An arginine on a loop of dihydrofolate reductase from Actinomycetes, set between a pair of prolines and a phenylalanine, marks the site addressed by this 81-residue minibinder. All structures and outcomes described here are computed predictions, and none has been checked by experiment.

Target sequence: MSVGLIWAQTLDGVIGADSTIPWRLPEDLAHFKATTLGHPVVMGRRTWDSLPPRFRPLPGRRNIVLTRDASWTADGAERAASLSGALASAPDAWVIGGGEIYRAAMEFAARLSVTEIDVQVTGDTYAPALDGGWRVAEEGDWLTSVSGLRYRMLEYVRSV

Starting binder sequence: SKKKERIKFEKIKVEVPYKGKKIPVDVVLMFDPDDTSGTLDVIILVDNPKLLKDEGFLEAAEKVLEDKLGVKIKQLHMPAR

Computed backbone of the complex, before any changes:
């Protein structure tokens, strides 16, 4: 069992703008679903709040929400007080955001699923830096979405 | 690891009658050949984020899609989740 991080980004590293994802990529949704379904998903409180009520919890997955607020509850979510505690309870989890949570989770992660999208957008949230011991285990071809965007899927693993 | 390359996507446009207007909506149909449920996953592509928070609109959209397609919607998805 290993912890993974999953995100989609522009070539410039943008993963979000104003608590939203500013592109339409149905193929990435299918990838996200196929990758995470049947695994716990770990997210920050802001990521949970960014999902409209109709679209949360993410079906077929334990939804684990990181918050220091001990009184916080939501139907369909499990609260975790810390990232290390969440991941100890969910050693096969996918971390799904946001930016601060990705950065904190990098030290626990054994694998990354990254979608790169050839689009220029202004954003306020960026993907974590991939310094040190990450290598590309799989590099997908550039494809064209039904939405017209060019994209590719990458998988990273630890180098050692 | 799951084989994502088997899923087929089809983009269609529908008009959703809602609050006295006909709202044009693009949707993407997700055809999973391994899914035998007889129901369909659909992505709603909406430019107005207020509509994604409007349960009445989402219910109206789902009904239009079910009527047009002749199948139940398994899950309605927003573009990014």
């Amino acid at each position: 069992m290993s912890v993974g991080l999953i995100w989609a980004q522009t070539l410039d590293g943008v993963i979000g703008a104003d608590s939203t994802i500013p592109w339409r990529l149905p193929e990435d949704l299918a990838h996200f679903k196929a990758t995470t379904l049947g695994h716990p998903v770990v997210m920050g409180r802001r990521t949970w709040d960014s999902l409209p009520p109709r679209f949360r919890p993410l079906p077929g997955r334990r939804n684990i929400v990181l918050t220091r607020d001990a009184s916080w509850t939501a139907d369909g979510a499990e609260r975790a007080a810390s990232l290390s505690g969440a991941l100890a309870s969910a050693p096969d989890a996918w971390v799904i955001g946001g930016g601060e949570i990705y950065r904190a989770a990098m030290e626990f992660a054994a694998r990354l699923s990254v979608t790169e999208i050839d689009v220029q957008v202004t954003g306020d949230t960026y993907a974590p830096a991939l310094d040190g011991g990450w290598r590309v285990a799989e590099e997908g071809d550039w494809l064209t979405s039904v939405s017209g965007l060019r994209y590719r899927m990458l998988e990273y693993v630890r180098s050692v | 690891s799951k084989k994502k390359e088997r899923i087929k996507f089809e983009k269609i446009k529908v008009e959703v009658p809602y609050k006295g207007k006909k709202i044009p909506v693009d949707v993407v149909l997700m055809f999973d050949p391994d899914d035998t449920s007889g129901t369909l996953d659909v992505i709603i592509l909406v430019d107005n984020p207020k509509l994604l928070k409007d349960e009445g609109f989402l219910e109206a959209a789902e009904k239009v899609l079910e009527d047009k397609l002749g199948v139940k919607i398994k899950q309605l998805h927003m573009p990014a989740r």

That arginine is target R54. In the starting model it pairs with E55 and E62 of the binder's second helix, while its neighbor F55 meets binder L52, L58, L76 and M78. The binder's strands lie against a target helix bearing P26, L29, A30 and K33, and its C-terminal tail reaches target I21 and I96. Each variant is made from, and compared with, the best design so far, called the incumbent. Mutated positions always belong to the binder.

The mutation M to I at position 78 scores below the starting design. In the binder's tail, M78 rests against target P52 and F55. The isoleucine variant cannot be placed reliably on the target, so a poor fit of its shorter, branched side chain is only a conjecture.

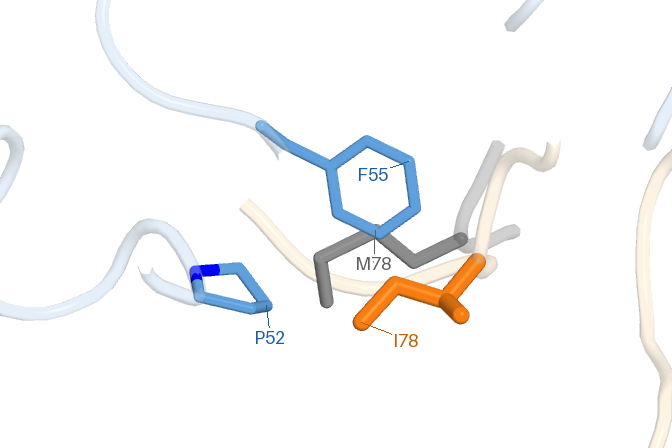
M to I at position 78 beside target P52 and F55, with the old side chain in gray, the new one in orange and target residues in blue. These views use one predicted model apiece and draw its polar contacts as dashes; a bond that most other predictions lack is treated as absent in the text.

M to R at position 78 is computed to be strongly unfavorable. Again no dependable complex emerges. A plausible cause is that arginine brings a charge to the nonpolar rings of target P52 and F55, close to the already positive R54.

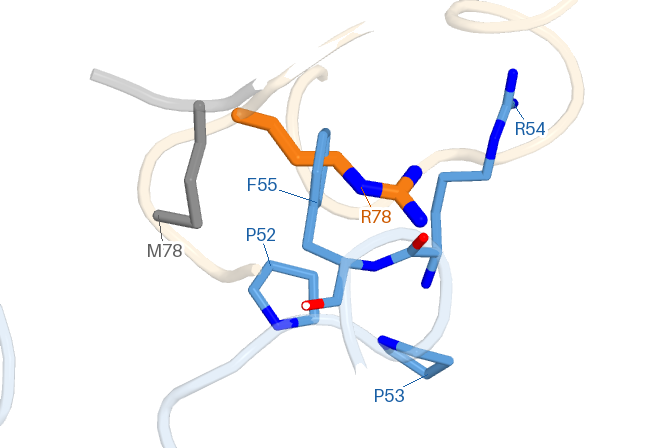
M to R at position 78, overlaid on the earlier pose, with target P52, P53, R54 and F55.

With L to A at position 58, the variant scores far below the incumbent. Binder L58 extends from the second helix to target R54 and F55. The variant's placement is uncertain, but alanine is presumably too short to cover the phenyl ring and the aliphatic stem of the arginine.

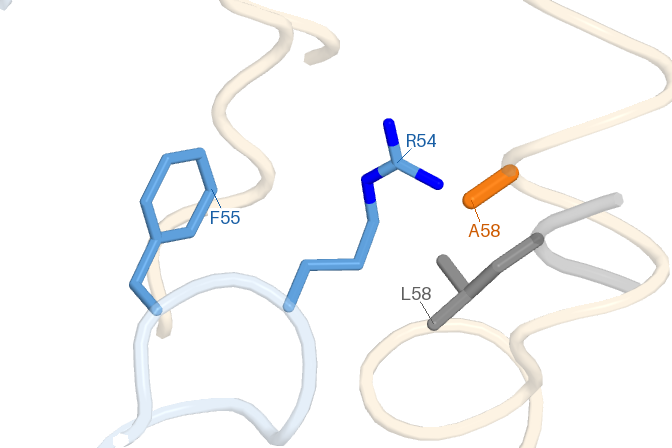
L to A at position 58, shown with target R54 and F55.

L to Y at position 45 scores above the incumbent and is carried forward. Both side chains, on the third strand, lie against target R24, and a flat aromatic ring may suit its guanidinium group better. The salt bridge to R24 also passes from binder D47 to D26, and binder K11 gains contact with target V146, so the benefit need not be wholly local.

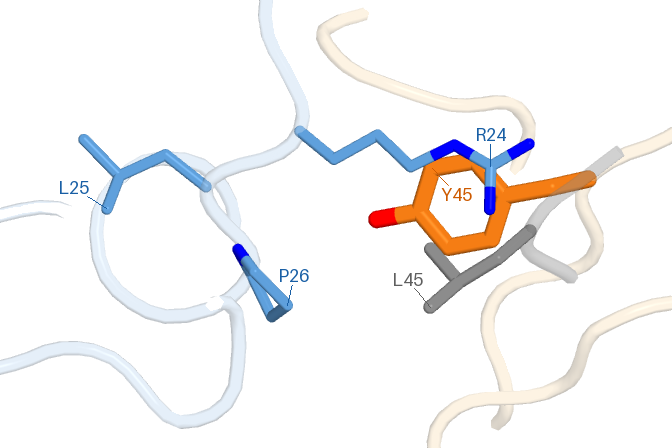
L to Y at position 45, next to target R24, L25 and P26.

For F to V at position 9, the computed effect is strongly unfavorable. From the first strand, F9 spans target P26, E27, A30 and V146, whereas valine reaches only E27 and V146. Binder I7 takes up A30, but binder K11 and L52 lose target V146 and P52, respectively. Valine appears too small to replace the ring.

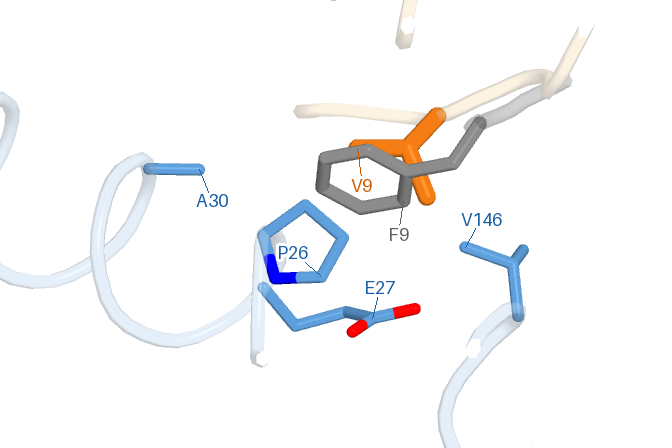
F to V at position 9 among target P26, E27, A30 and V146.

A variant combining Y to F at position 45 with M to L at position 78 scores far below the incumbent. One mutation removes the hydroxyl from the ring beside target R24, and the other introduces a branch beside target P52 and F55. Both are chemically conservative, yet no trustworthy arrangement is obtained, and this variant cannot apportion the loss between them.

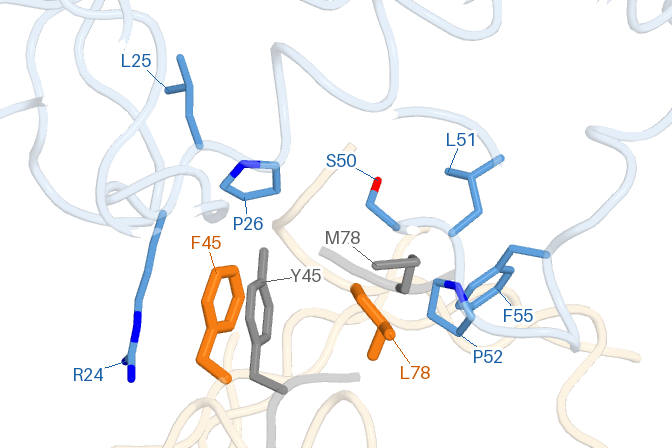
Y to F at position 45 and M to L at position 78, with target residues including R24, P26, P52 and F55.

K to W at position 4 is computed to be strongly favorable, and the variant becomes the incumbent. The lysine, in the N-terminal loop, has no persistent partner on the target. Tryptophan settles against target A30 and H31 on the helix and Y151 and M153 on a strand. Its broad indole probably helps by burying a largely nonpolar patch, giving the loop an anchor.

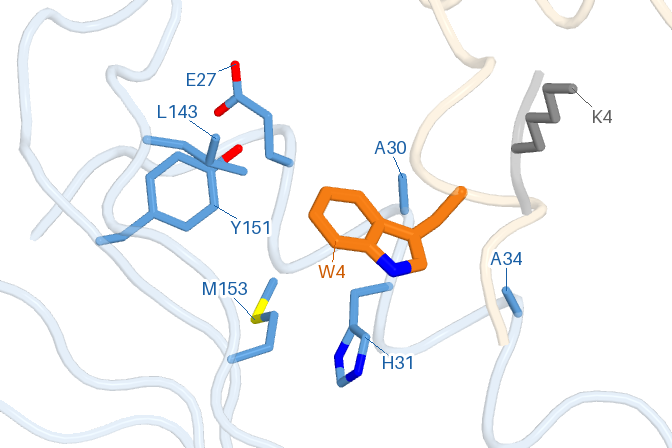
K to W at position 4, with the earlier binder overlaid on the new pose, near target A30, H31, Y151 and M153.

Repeated in the presence of W4, F to V at position 9 again scores far below the incumbent. Valine gives up target P26 and A30 as before, while binder W4 loses A30 and binder L52 loses target P52. The tryptophan does not seem to make the ring at position 9 dispensable.

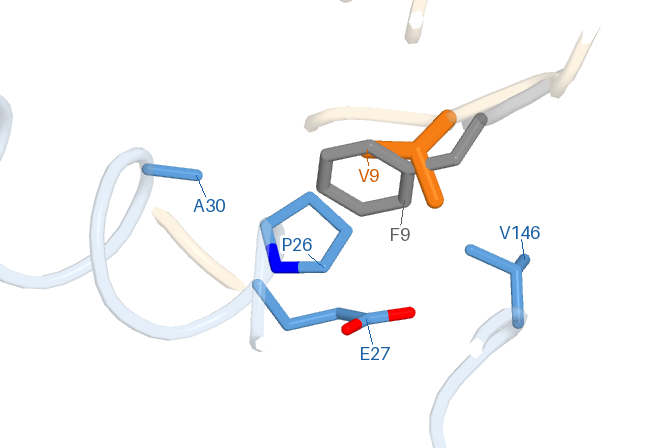
F to V at position 9 in the W4 binder, with target P26, E27, A30 and V146.

On its own, M to L at position 78 is computed to be unfavorable. Methionine now touches target L51 as well as P52 and F55. Leucine misses L51, and binder L52 comes away from target P52 and F55. Together with the isoleucine and arginine results, this suggests a preference for a long, unbranched, nonpolar side chain.

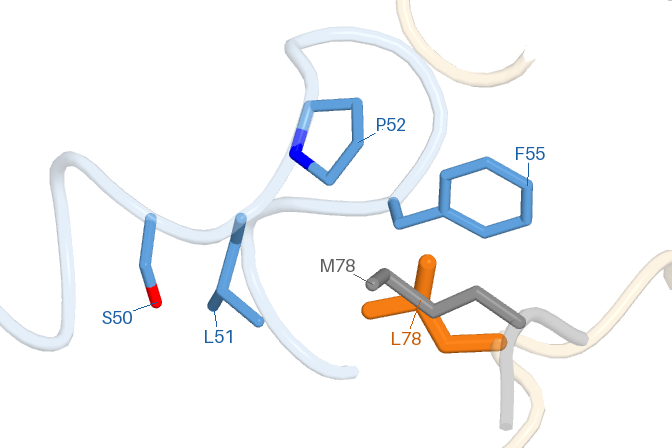
M to L at position 78, facing target S50, L51, P52 and F55.

Pairing E to F at position 55 with R to M at position 81 gives a variant that scores level with the incumbent, and neither mutation is kept. In the second helix, the salt bridge to target R54 gives way to packing against P53 and R54. At the C terminus, methionine retains the arginine's contact with target F32 and adds L51 and I96. Binder Q75 gains a hydrogen bond to target K33, and binder K53 loses target P52. The mutations may each be neutral or may offset one another.

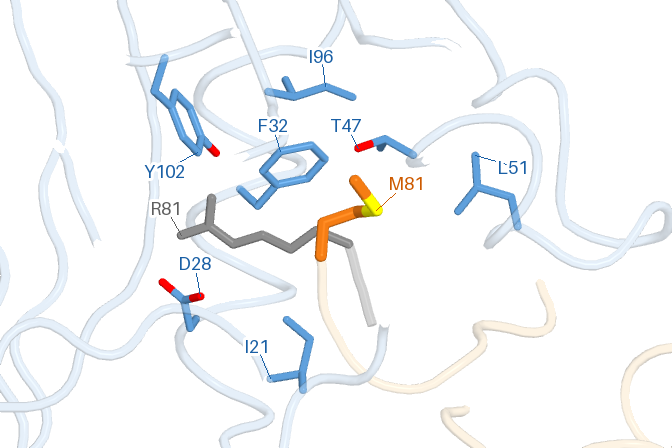
R to M at position 81, with target residues including I21, F32, L51 and I96.

L to I at position 76 scores below the incumbent. Either residue on the fourth strand touches target F55, so the local contact does not explain the result. Elsewhere, binder K53 gains target P53, but binder D41 loses its salt bridge to target K33, and binder M30 and L52 part from target L29 and F55, respectively. Branching next to the backbone may shift how the sheet sits.

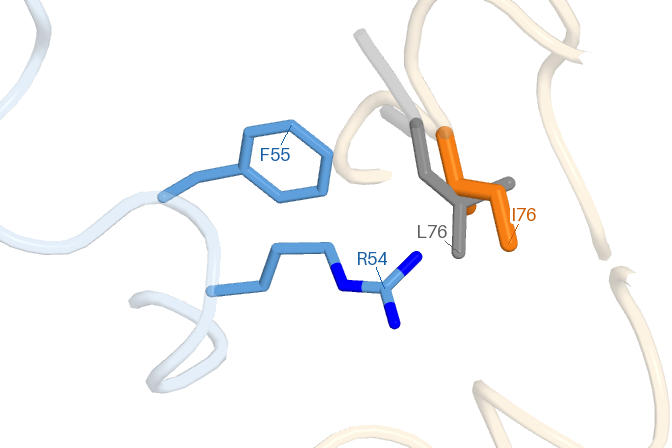
L to I at position 76, alongside target R54 and F55.

The charge reversal E to R at position 55 is computed to be strongly unfavorable. Glutamate forms a salt bridge with target R54, whereas arginine finds no lasting contact, and some packing on target L29, L51 and P52 also disappears. Since the variant with phenylalanine here lost the same bridge without a net penalty, repulsion between like charges is a likely contributor, although that variant carried a second mutation.

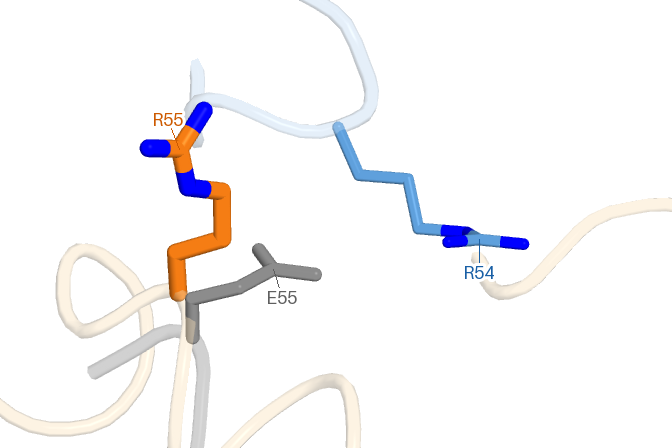
E to R at position 55, opposite target R54.

Together, F to N at position 9 and R to K at position 81 score far below the incumbent. In the incumbent, F9 covers target P26, E27, A30 and V146, and R81 leans on target F32. The variant's contacts are too uncertain to describe. Losing the ring would be consistent with the valine results, but a contribution from the lysine cannot be excluded.

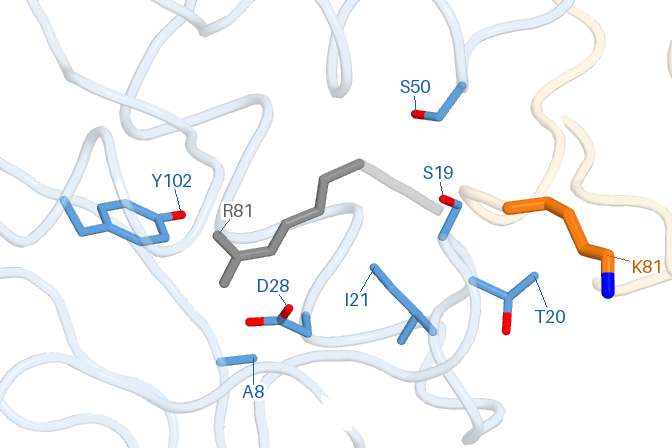
R to K at position 81, overlaid on the earlier pose, with target residues including I21, D28, S50 and Y102.

The variant with K to D at position 53 and E to D at position 59 scores above the incumbent, and both mutations are retained. In the first helix, lysine lies against target P52, while aspartate only grazes P52 and P53. In the second helix, a marginal contact with target R54 becomes a salt bridge. The shorter acid may position its carboxylate better, and a more negative first helix may also suit the arginine-bearing loop, but neither mutation is tested alone.

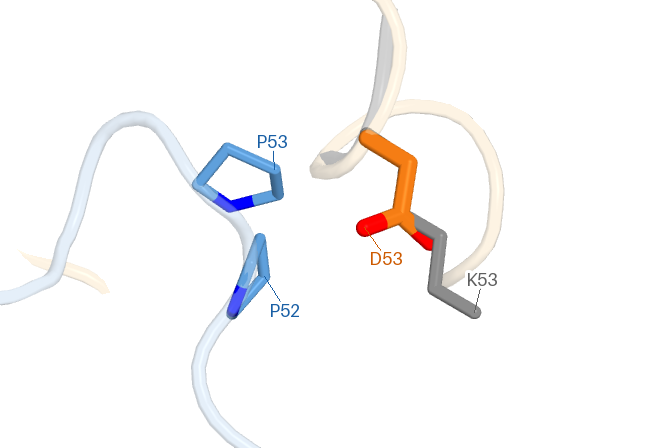
K to D at position 53, near target P52 and P53.

L to Q at position 76 is computed to be roughly neutral, and leucine stays. Glutamine contacts target L29 in place of F55, and its neighbors adjust: binder Q75 moves from target P59 to F55, and binder H77 from target L29 to P52. Binder E55 gains a backbone hydrogen bond to target R54, while binder L52 loses target F55. These exchanges may balance out, suggesting that shape matters more here than hydrophobicity, given the isoleucine result.

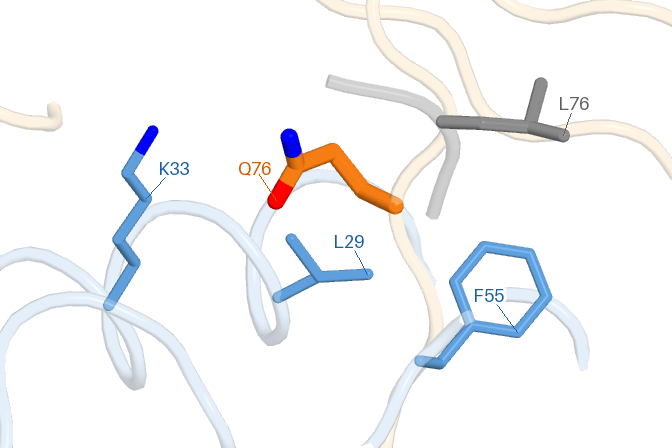
L to Q at position 76, with target L29, K33 and F55.

With F to Y at position 9, the design scores about the same as the incumbent, which is retained. Tyrosine keeps target P26, E27 and V146 but not A30, and binder W4 trades target Y151 for A34. Valine loses P26 as well, so an aromatic ring able to reach that proline may be the important feature.

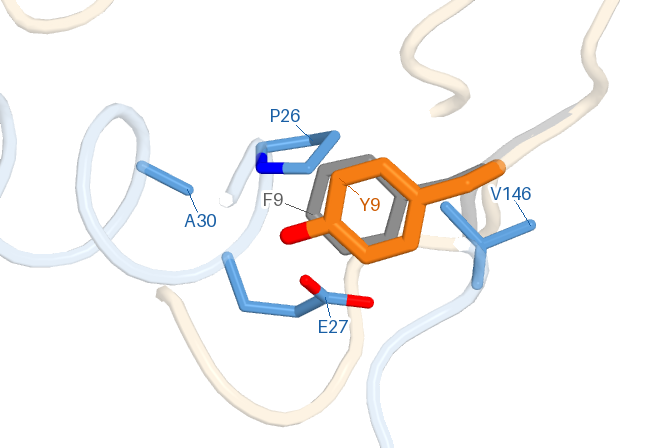
F to Y at position 9, surrounded by target P26, E27, A30 and V146.

The reversion W to K at position 4 scores below the incumbent, so tryptophan remains. Its packing against target A30, H31, Y151 and M153 vanishes, and lysine makes no stable contact in its place. Binder K74 also comes close to the like-charged target K33. The direction agrees with the forward mutation, although the effect is smaller in this background.

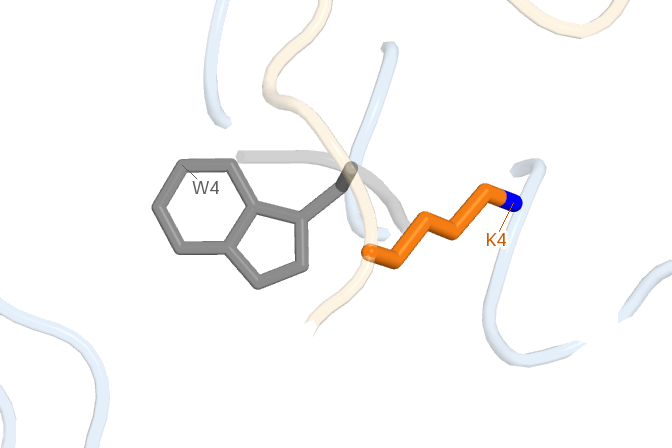
W to K at position 4, with the earlier binder overlaid on the new pose and no target residue near enough to be drawn.

The best design overall carries K to W at position 4, L to Y at position 45, K to D at position 53 and E to D at position 59. It scores far above the start, and its interface is predicted with confidence.

Final binder sequence: SKKWERIKFEKIKVEVPYKGKKIPVDVVLMFDPDDTSGTLDVIIYVDNPKLLDDEGFLDAAEKVLEDKLGVKIKQLHMPAR

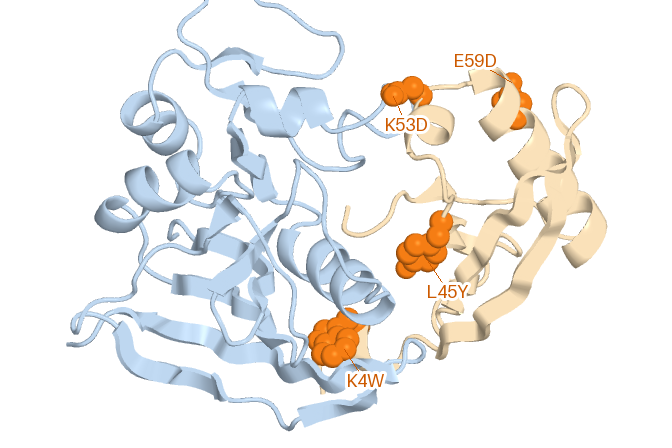
The whole final complex, with the target in pale blue, the binder in pale orange and side chains that differ from the start as orange spheres.

Against this target, the predictions favor aromatic side chains on and around the helix bearing target P26 and A30. Binder position 4 does well with tryptophan, which reaches from that helix to target Y151 and M153. Position 9 calls for phenylalanine or tyrosine, and position 45 prefers tyrosine to leucine beside target R24. At the target loop from L51 to F55, the models favor nonpolar packing by leucine at binder position 58 and methionine at position 78, bordered by acids. Binder E55, D59 and E62 pair with target R54, and D53 is supported only in combination with D59. Position 76 accepts leucine or glutamine.

The predictions argue against small side chains at positions 9 and 58, lysine at position 4, arginine at positions 55 and 78, isoleucine at position 76, and either leucine or isoleucine at position 78. Nonpolar residues of similar size are thus not interchangeable on this surface, and the favored binder matches its shape while presenting negative charge to target R54.